Interviewer: The target is a DUF3368 domain-containing protein from Thermodesulfobacteriales: MPEKFVVNASPLIILGKINQLHLLPSLADELVVPYGVFKEILAGSPGDPAREWLNGPGKAFVKEIGPLEPEVLKWDLGLGETEVLTFAYRNRDFIALLDDRAARKCAKTLDIKTKGTLAILVLARKRKLLPDITTVLDRIEQAGFYVSPSLLKAVKRLASE

The starting binder is a nanobody, numbered sequentially along its chain: QVQLVESGGGLVQAGGSLRLSCAASGRTFSLYDMGWFRQAPGKEREFVAAISWSGGSTYYADSVKGRFTISRDNAKNTVYLQMNSLKPEDTAVYYCAATRNDFFEAGGGSDDYWGQGTQVTVSS

Here is the predicted structure of the unmutated complex.
């Protein structure tokens, strides 16, 4: 039942912008932020909520990953995605939190478990960590992220089950 | 890197038609959802239409349903917007966008690509 997550930059940035970063340690027994992901977010805009979180409570989750996995390197992904998938490849009980379709395709090929940002929100709603899904989806759009109407409908349906 | 170049904009009378094209350069075009957004002067950029990476799903803003059709040709790395029954309120700069995520970032995030836009002007 408790989850183990290794997380890429995109879910951290989005959850930060909708003020829901607390969901990750609430859902997870163990949370890993690869050092490459940490550096990527620190290079971003000052005041970005994910950056602030990683300089504060999120710092405790930062881990150096070590040598990159050759099976992942074949996919020519970004450093953060490569470290996430390297860690998850070597630690099969972890779920890789990734939004990029190429990274998720790599994970599927290597039998790595994944969830995207919207799937995290569905899980959080089912665990009653969110009062409703519609408010956070509205915050995503207000933060400048457009999600297709059919995907929004599917997310709302899954969150109600 | 993916570059997106829109074409096909112009001046047209109300009731007329235009076909916009968006040519994508770069590898792995077939991994991208493609979309059209538009921005009228003094207004926020708004969603118009999107098509999934496989071409199996299309979506439209309510204001354009039944008049606009999005399509893609993965062999040519091109996405199209057929605009029929044009109205003066369709006047805007139209932007092509590409994402490998489940969402587009309207401000042009690092994982998304946006074209420079093509002007569409519909006279009454």
């Amino acid at each position: 039942m408790p989850e183990k997550f290794v997380v890429n930059a995109s879910p951290l940035i989005i959850l930060g912008k909708i003020n829901q970063l607390h969901l990750l340690p609430s859902l997870a027994d163990e949370l890993v932020v690869p050092y490459g992901v940490f550096k990527e977010i620190l290079a971003g805009s000052p005041g970005d909520p994910a950056r602030e979180w990683l300089n504060g409570p999120g710092k405790a989750f930062v881990k150096e990953i070590g040598p990159l996995e050759p099976e992942v390197l074949k996919w020519d992904l970004g450093l953060g995605e490569t470290e996430v998938l390297t860690f998850a490849y070597r630690n099969r009980d972890f779920i890789a939190l990734l939004d990029d379709r190429a990274a998720r395709k790599c994970a599927k090929t290597l039998d790595i478990k994944t969830k995207g940002t919207l799937a995290i929100l569905v899980l959080a709603r089912k665990r009653k960590l969110l009062p409703d899904i519609t408010t956070v989806l509205d915050r995503i759009e207000q933060a400048g992220f457009y999600v297709s109407p059919s995907l929004l409908k599917a997310v709302k349906r899954l969150a109600s089950e | 890197q993916v570059q997106l170049v829109e074409s096909g904009g112009g001046l047209v009378q109300a009731g007329g038609s235009l076909r916009l094209s968006c040519a994508a350069s770069g590898r792995t075009f077939s991994l991208y959802d493609m979309g059209w957004f538009r921005q009228a002067p003094g207004k926020e950029r708004e969603f118009v239409a999107a098509i999934s990476w496989s071409g199996g799903s299309t979506y439209y803003a309510d204001s354009v349903k039944g008049r606009f059709t999005i399509s893609r040709d993965n062999a040519k790395n091109t996405v199209y917007l057929q605009m029929n029954s044009l109205k003066p309120e369709d006047t805007a700069v139209y932007y092509c966008a590409a994402t490998r995520n489940d969402f587009f970032e309207a401000g042009g995030g690092s994982d998304d690509y946006w074209g420079q836009g093509t002007q569409v002007t519909v006279s009454s």

Where does it sit?

Designer: Its CDR3 loop lies between the target's charged D99–R104 stretch and its G144–Y146 loop. CDR1 meets target R101, CDR2 reaches S148–S150, and the nanobody's framework residues F37 and F47 rest against target Y146. Structures and binding changes alike are computed, not measured in a lab.

Interviewer: What happens with Y59L, F103S and F104M in the binder?

Designer: That candidate scores far below the start, which remains the incumbent. Originally, Y59 hydrogen-bonds to target S150, F103 nestles against target I14, D99 and F145, and F104 lies on target Y146. Removing these rings probably costs much of the packing, but the candidate cannot be placed reliably, and no single substitution can be blamed.

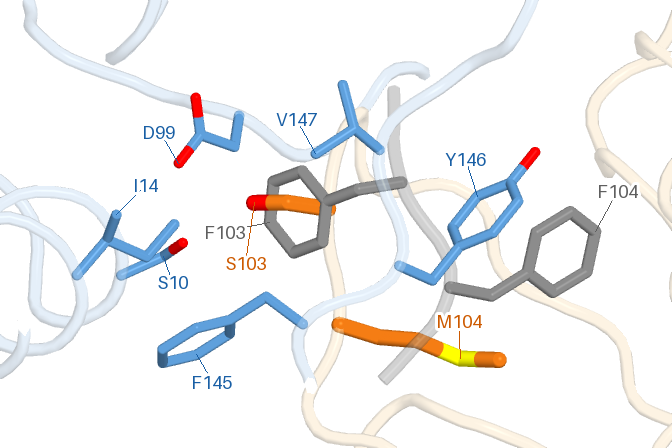
Binder F103S and F104M near target I14, F145 and Y146, with old side chains gray, new ones orange and target residues blue. Only one of the repeated predictions is pictured each time, with dashes for its possible hydrogen bonds; the text follows the consensus of the predictions, so the two can differ.

Interviewer: And L31A with E105Y?

Designer: The pair is predicted to stabilize the complex greatly, and both carry forward. A31 keeps the backbone hydrogen bond to target R101 while giving up leucine's contacts with A102 and K105. Y105 covers target G144 as well as the F145 that glutamate touched. A ring plausibly suits that nonpolar surface better than a charge, though either substitution could contribute.

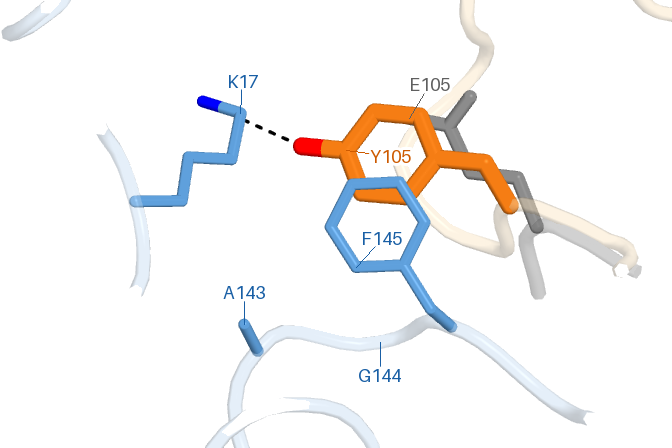
Binder E105Y beside target K17, G144 and F145.

Interviewer: What about F103Y, A106M and D111S?

Designer: This is expected to be a stronger binder, and becomes the incumbent. Y103 retains the ring's contacts and adds a hydrogen bond to target S10. M106 keeps its backbone bond to target G144 and leans on that residue instead of Y146. S111 removes a negative charge near target E81, perhaps easing repulsion. The credit can't be divided.

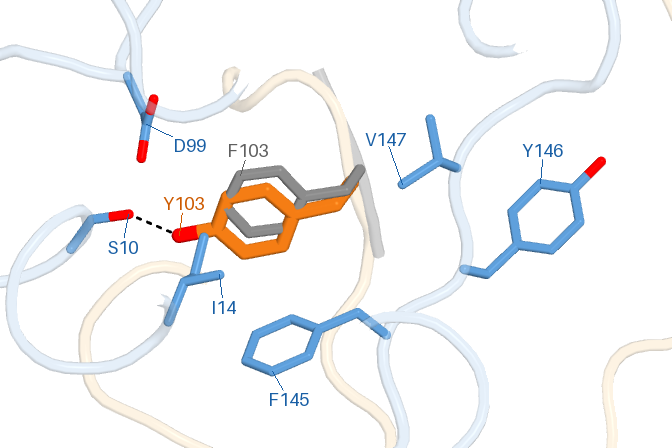
Binder F103Y among target S10, I14, D99 and F145.

Interviewer: How does Y59L do alone?

Designer: It is predicted to be harmful. Tyrosine lies against target S148 and P149 and hydrogen-bonds to S150. Leucine, shorter and lacking a hydroxyl, only grazes that area, so reach and polarity may both matter.

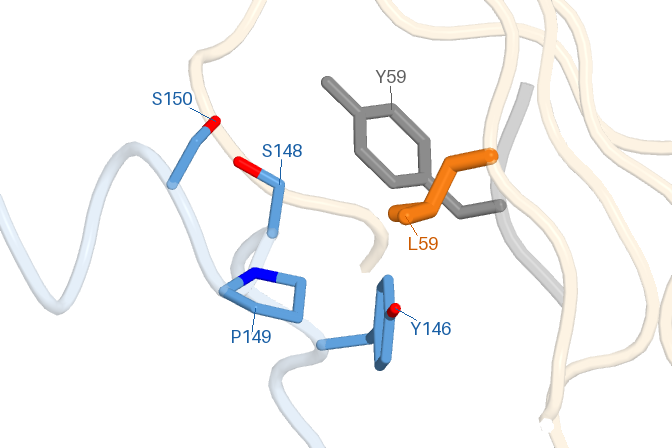
Binder Y59L near target S148, P149 and S150.

Interviewer: And M106P?

Designer: It is predicted to destabilize the complex severely. Methionine's backbone hydrogen bond to target G144 disappears, leaving only faint contact. Proline has no amide hydrogen to donate and restricts the backbone, which likely explains the loss.

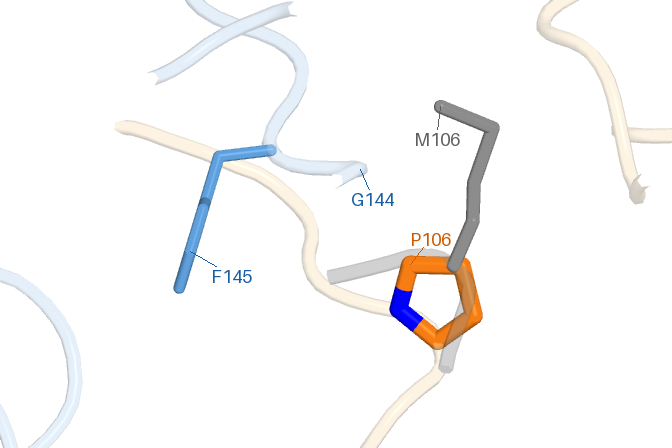
Binder M106P beside target G144 and F145.

Interviewer: What does D33S do?

Designer: It scores far below the incumbent. Aspartate forms a salt bridge with target R101, which neutral serine cannot replace. No dependable arrangement emerges after this one substitution, suggesting that the charge pair anchors the nanobody.

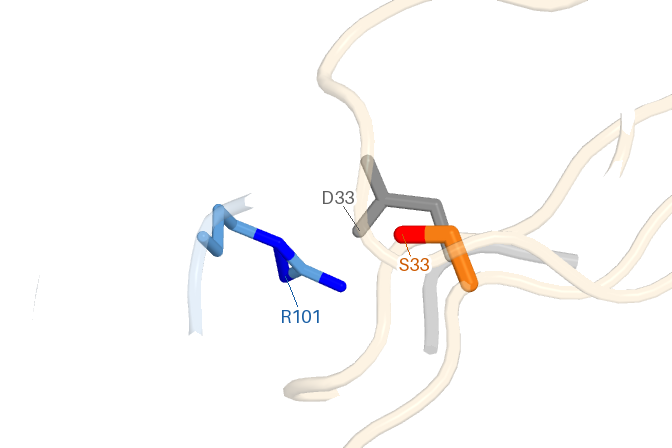
Binder D33S with target R101.

Interviewer: Suppose N101H, D102Q and Y103L come together?

Designer: A much weaker binder is expected. In the incumbent, N101 hydrogen-bonds to the backbone of target D100, D102 pairs with target R104, and Y103 bonds to target S10. All these neighbouring side chains change at once, and the new placement is too uncertain to show which matters most.

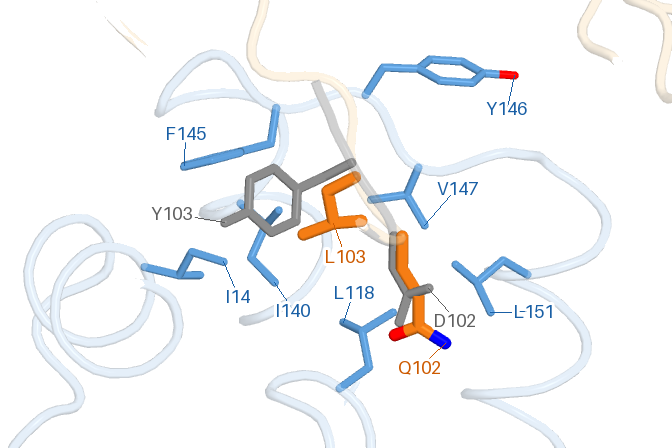
Binder Y103L and D102Q near target I14, F145 and L151.

Interviewer: How about D33N, Y103F and F104Y?

Designer: They are predicted to be very harmful, again without a trustworthy pose. N33 lacks the charge that paired with target R101, F103 lacks the hydroxyl for target S10, and Y104 adds a hydroxyl to the ring that lay on target Y146. Given D33S, the missing charge is a reasonable suspect.

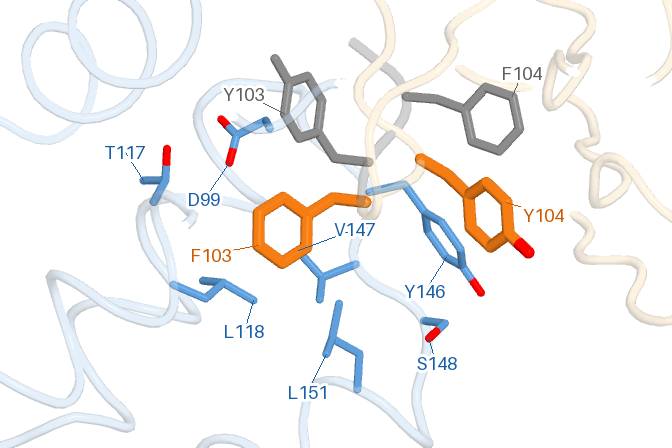
Binder Y103F and F104Y near target D99, Y146 and V147.

Interviewer: And Y32M, N101S and Y105H?

Designer: The candidate scores far below the incumbent. Y105 lies against target K17, G144 and F145 and hydrogen-bonds to K17, whereas the smaller histidine keeps only F145. S101 trades the bond to target D100 for a backbone bond to target R101, and M32 loses a marginal touch on that arginine. Reduced coverage at 105 may be the cost, but it isn't isolated.

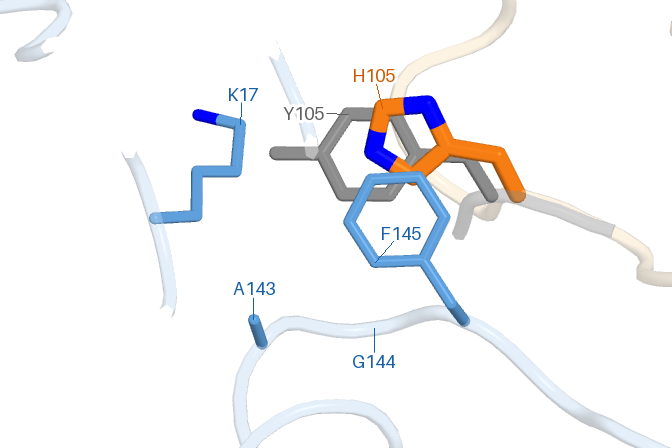
Binder Y105H beside target K17, G144 and F145.

Interviewer: What comes of D102E?

Designer: It is predicted to destabilize the complex greatly. Glutamate keeps the salt bridge to target R104, but leaves L151 and makes a backbone bond with D99. The nanobody shifts, losing its hydrogen bonds to target S10 and S150, and binder F37 parts from target Y146. Apparently the extra methylene is hard to accommodate, even with the charge preserved.

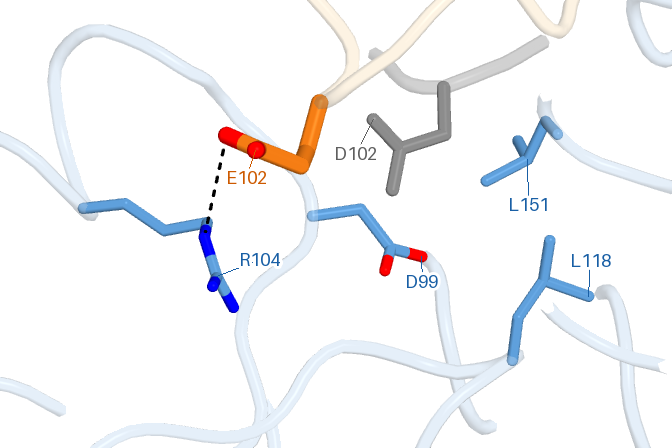
Binder D102E among target D99, R104 and L151.

Interviewer: What about Y103F, M106A and G107S?

Designer: That is expected to be a far weaker binder. F103 stays well packed but cannot bond to target S10. A106 keeps only the backbone bond to target G144, and S107 loses glycine's light touch there. Binder R27 also loses its salt bridge to target D76. This fits a useful role for Y103 and M106 without separating them.

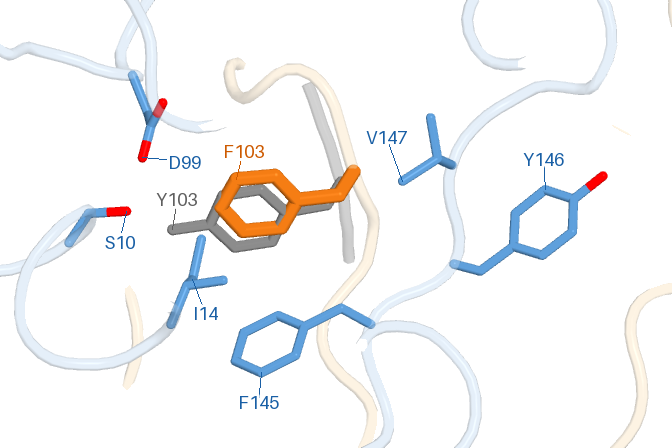
Binder Y103F among target S10, I14, F145 and V147.

Interviewer: And Y103K?

Designer: It is predicted to be highly harmful, and the nanobody's position becomes uncertain. Tyrosine bonds to target S10 and fits against I14, D99 and F145. Despite that nearby aspartate, a flexible positive side chain seems a poor replacement for a broad ring.

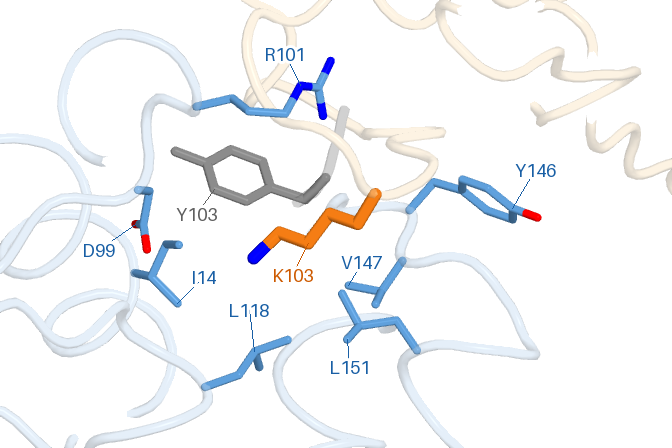
Binder Y103K, laid onto the earlier design's pose, near target I14, D99 and Y146.

Interviewer: How does S110T fare?

Designer: It is predicted to be harmless, scoring about level with the incumbent, which stays. Neither side chain makes lasting contact with the target, so the added methyl presumably has little to affect.

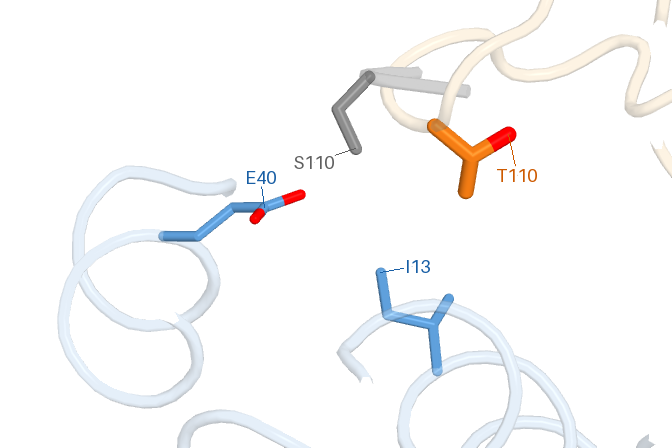
Binder S110T with target I13 and E40.

Interviewer: And S110T together with R27D and Y32W?

Designer: That scores below the incumbent. R27's salt bridge to target D76 vanishes with the charge reversal. W32 merely brushes target R101, as tyrosine does, and T110 still has no stable partner. The lost charge pair is the likeliest cause, although Y32W could contribute.

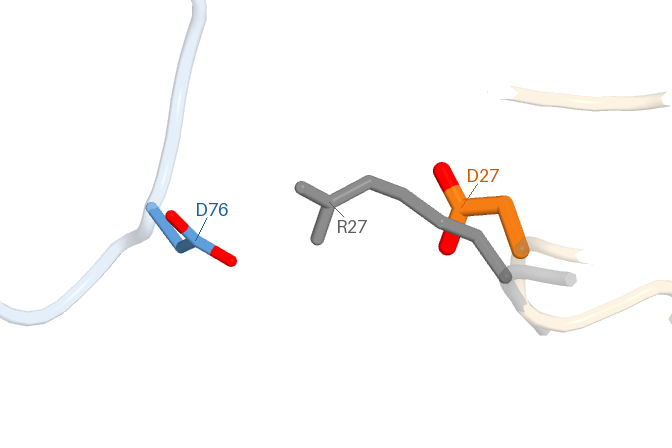
Binder R27D with target D76.

Interviewer: What does N101T do?

Designer: It is predicted to be helpful, and carries forward. Threonine still rests on target D99, exchanging asparagine's bond to target D100 for a backbone bond to target R101. Binder D102 loses both its close approach to the like-charged target D99 and its salt bridge with target R104. Less repulsion might help, but the contacts don't fully explain the gain: serine at 101 makes the same contacts as threonine in a losing combination.

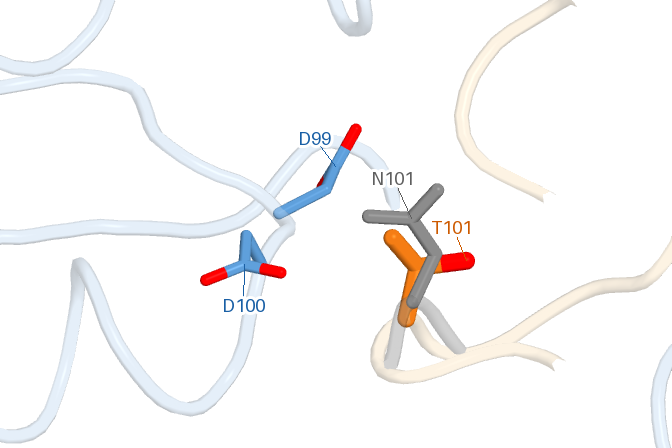
Binder N101T beside target D99 and D100.

Interviewer: And D33W with Y59K?

Designer: The pair is predicted to destabilize the complex sharply. W33 contacts target Y146 and S148 in place of the salt bridge to R101, while K59 leaves target S148–S150 for Y146. The nanobody moves, breaking the bonds from binder T101 to target R101 and from binder Y105 to target K17. The new packing evidently doesn't compensate.

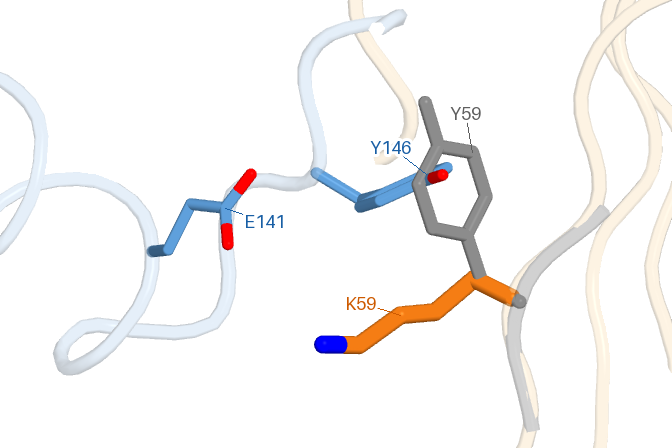
Binder Y59K near target E141 and Y146, with the old binder laid onto the new pose.

Interviewer: Which candidate comes out best overall?

Designer: The one carrying L31A, N101T, F103Y, E105Y, A106M and D111S. It scores far above the start, with a confidently predicted interface: QVQLVESGGGLVQAGGSLRLSCAASGRTFSAYDMGWFRQAPGKEREFVAAISWSGGSTYYADSVKGRFTISRDNAKNTVYLQMNSLKPEDTAVYYCAATRTDYFYMGGGSSDYWGQGTQVTVSS

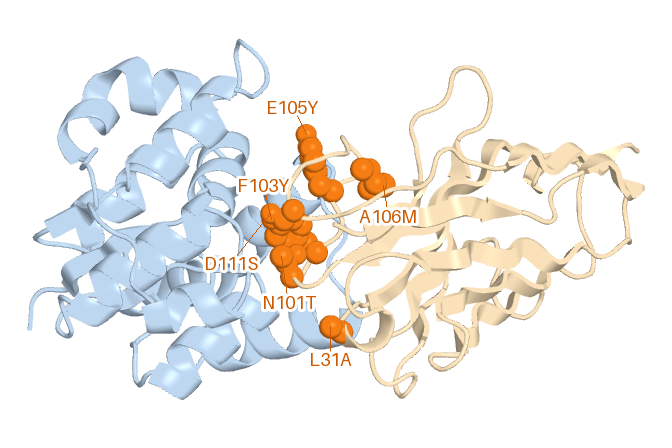
The whole final complex, with the target pale blue, the binder pale orange and side chains that differ from the start as orange spheres.

Interviewer: So what does this target want from a binder?

Designer: The predictions favor an aromatic CDR3 supported by charge pairs. Binder Y103 combines packing on target I14 and F145 with a bond to S10, and binder Y105 spans target K17 and F145. The binder's F104, F37 and F47 gather around target Y146, while the backbones of F104 and M106 bond to the target's G144–Y146 loop.

Around that core, they favor acidic D33 facing target R101, tyrosine at 59 reaching target S150, threonine at 101 against target D99, and short aspartate at 102. Binder R100 also pairs with target D100, though it is never varied. They disfavor removing the charge at 33, leucine at 59, glutamate at 102, lysine at 103 and proline at 106, and probably an acid at 27.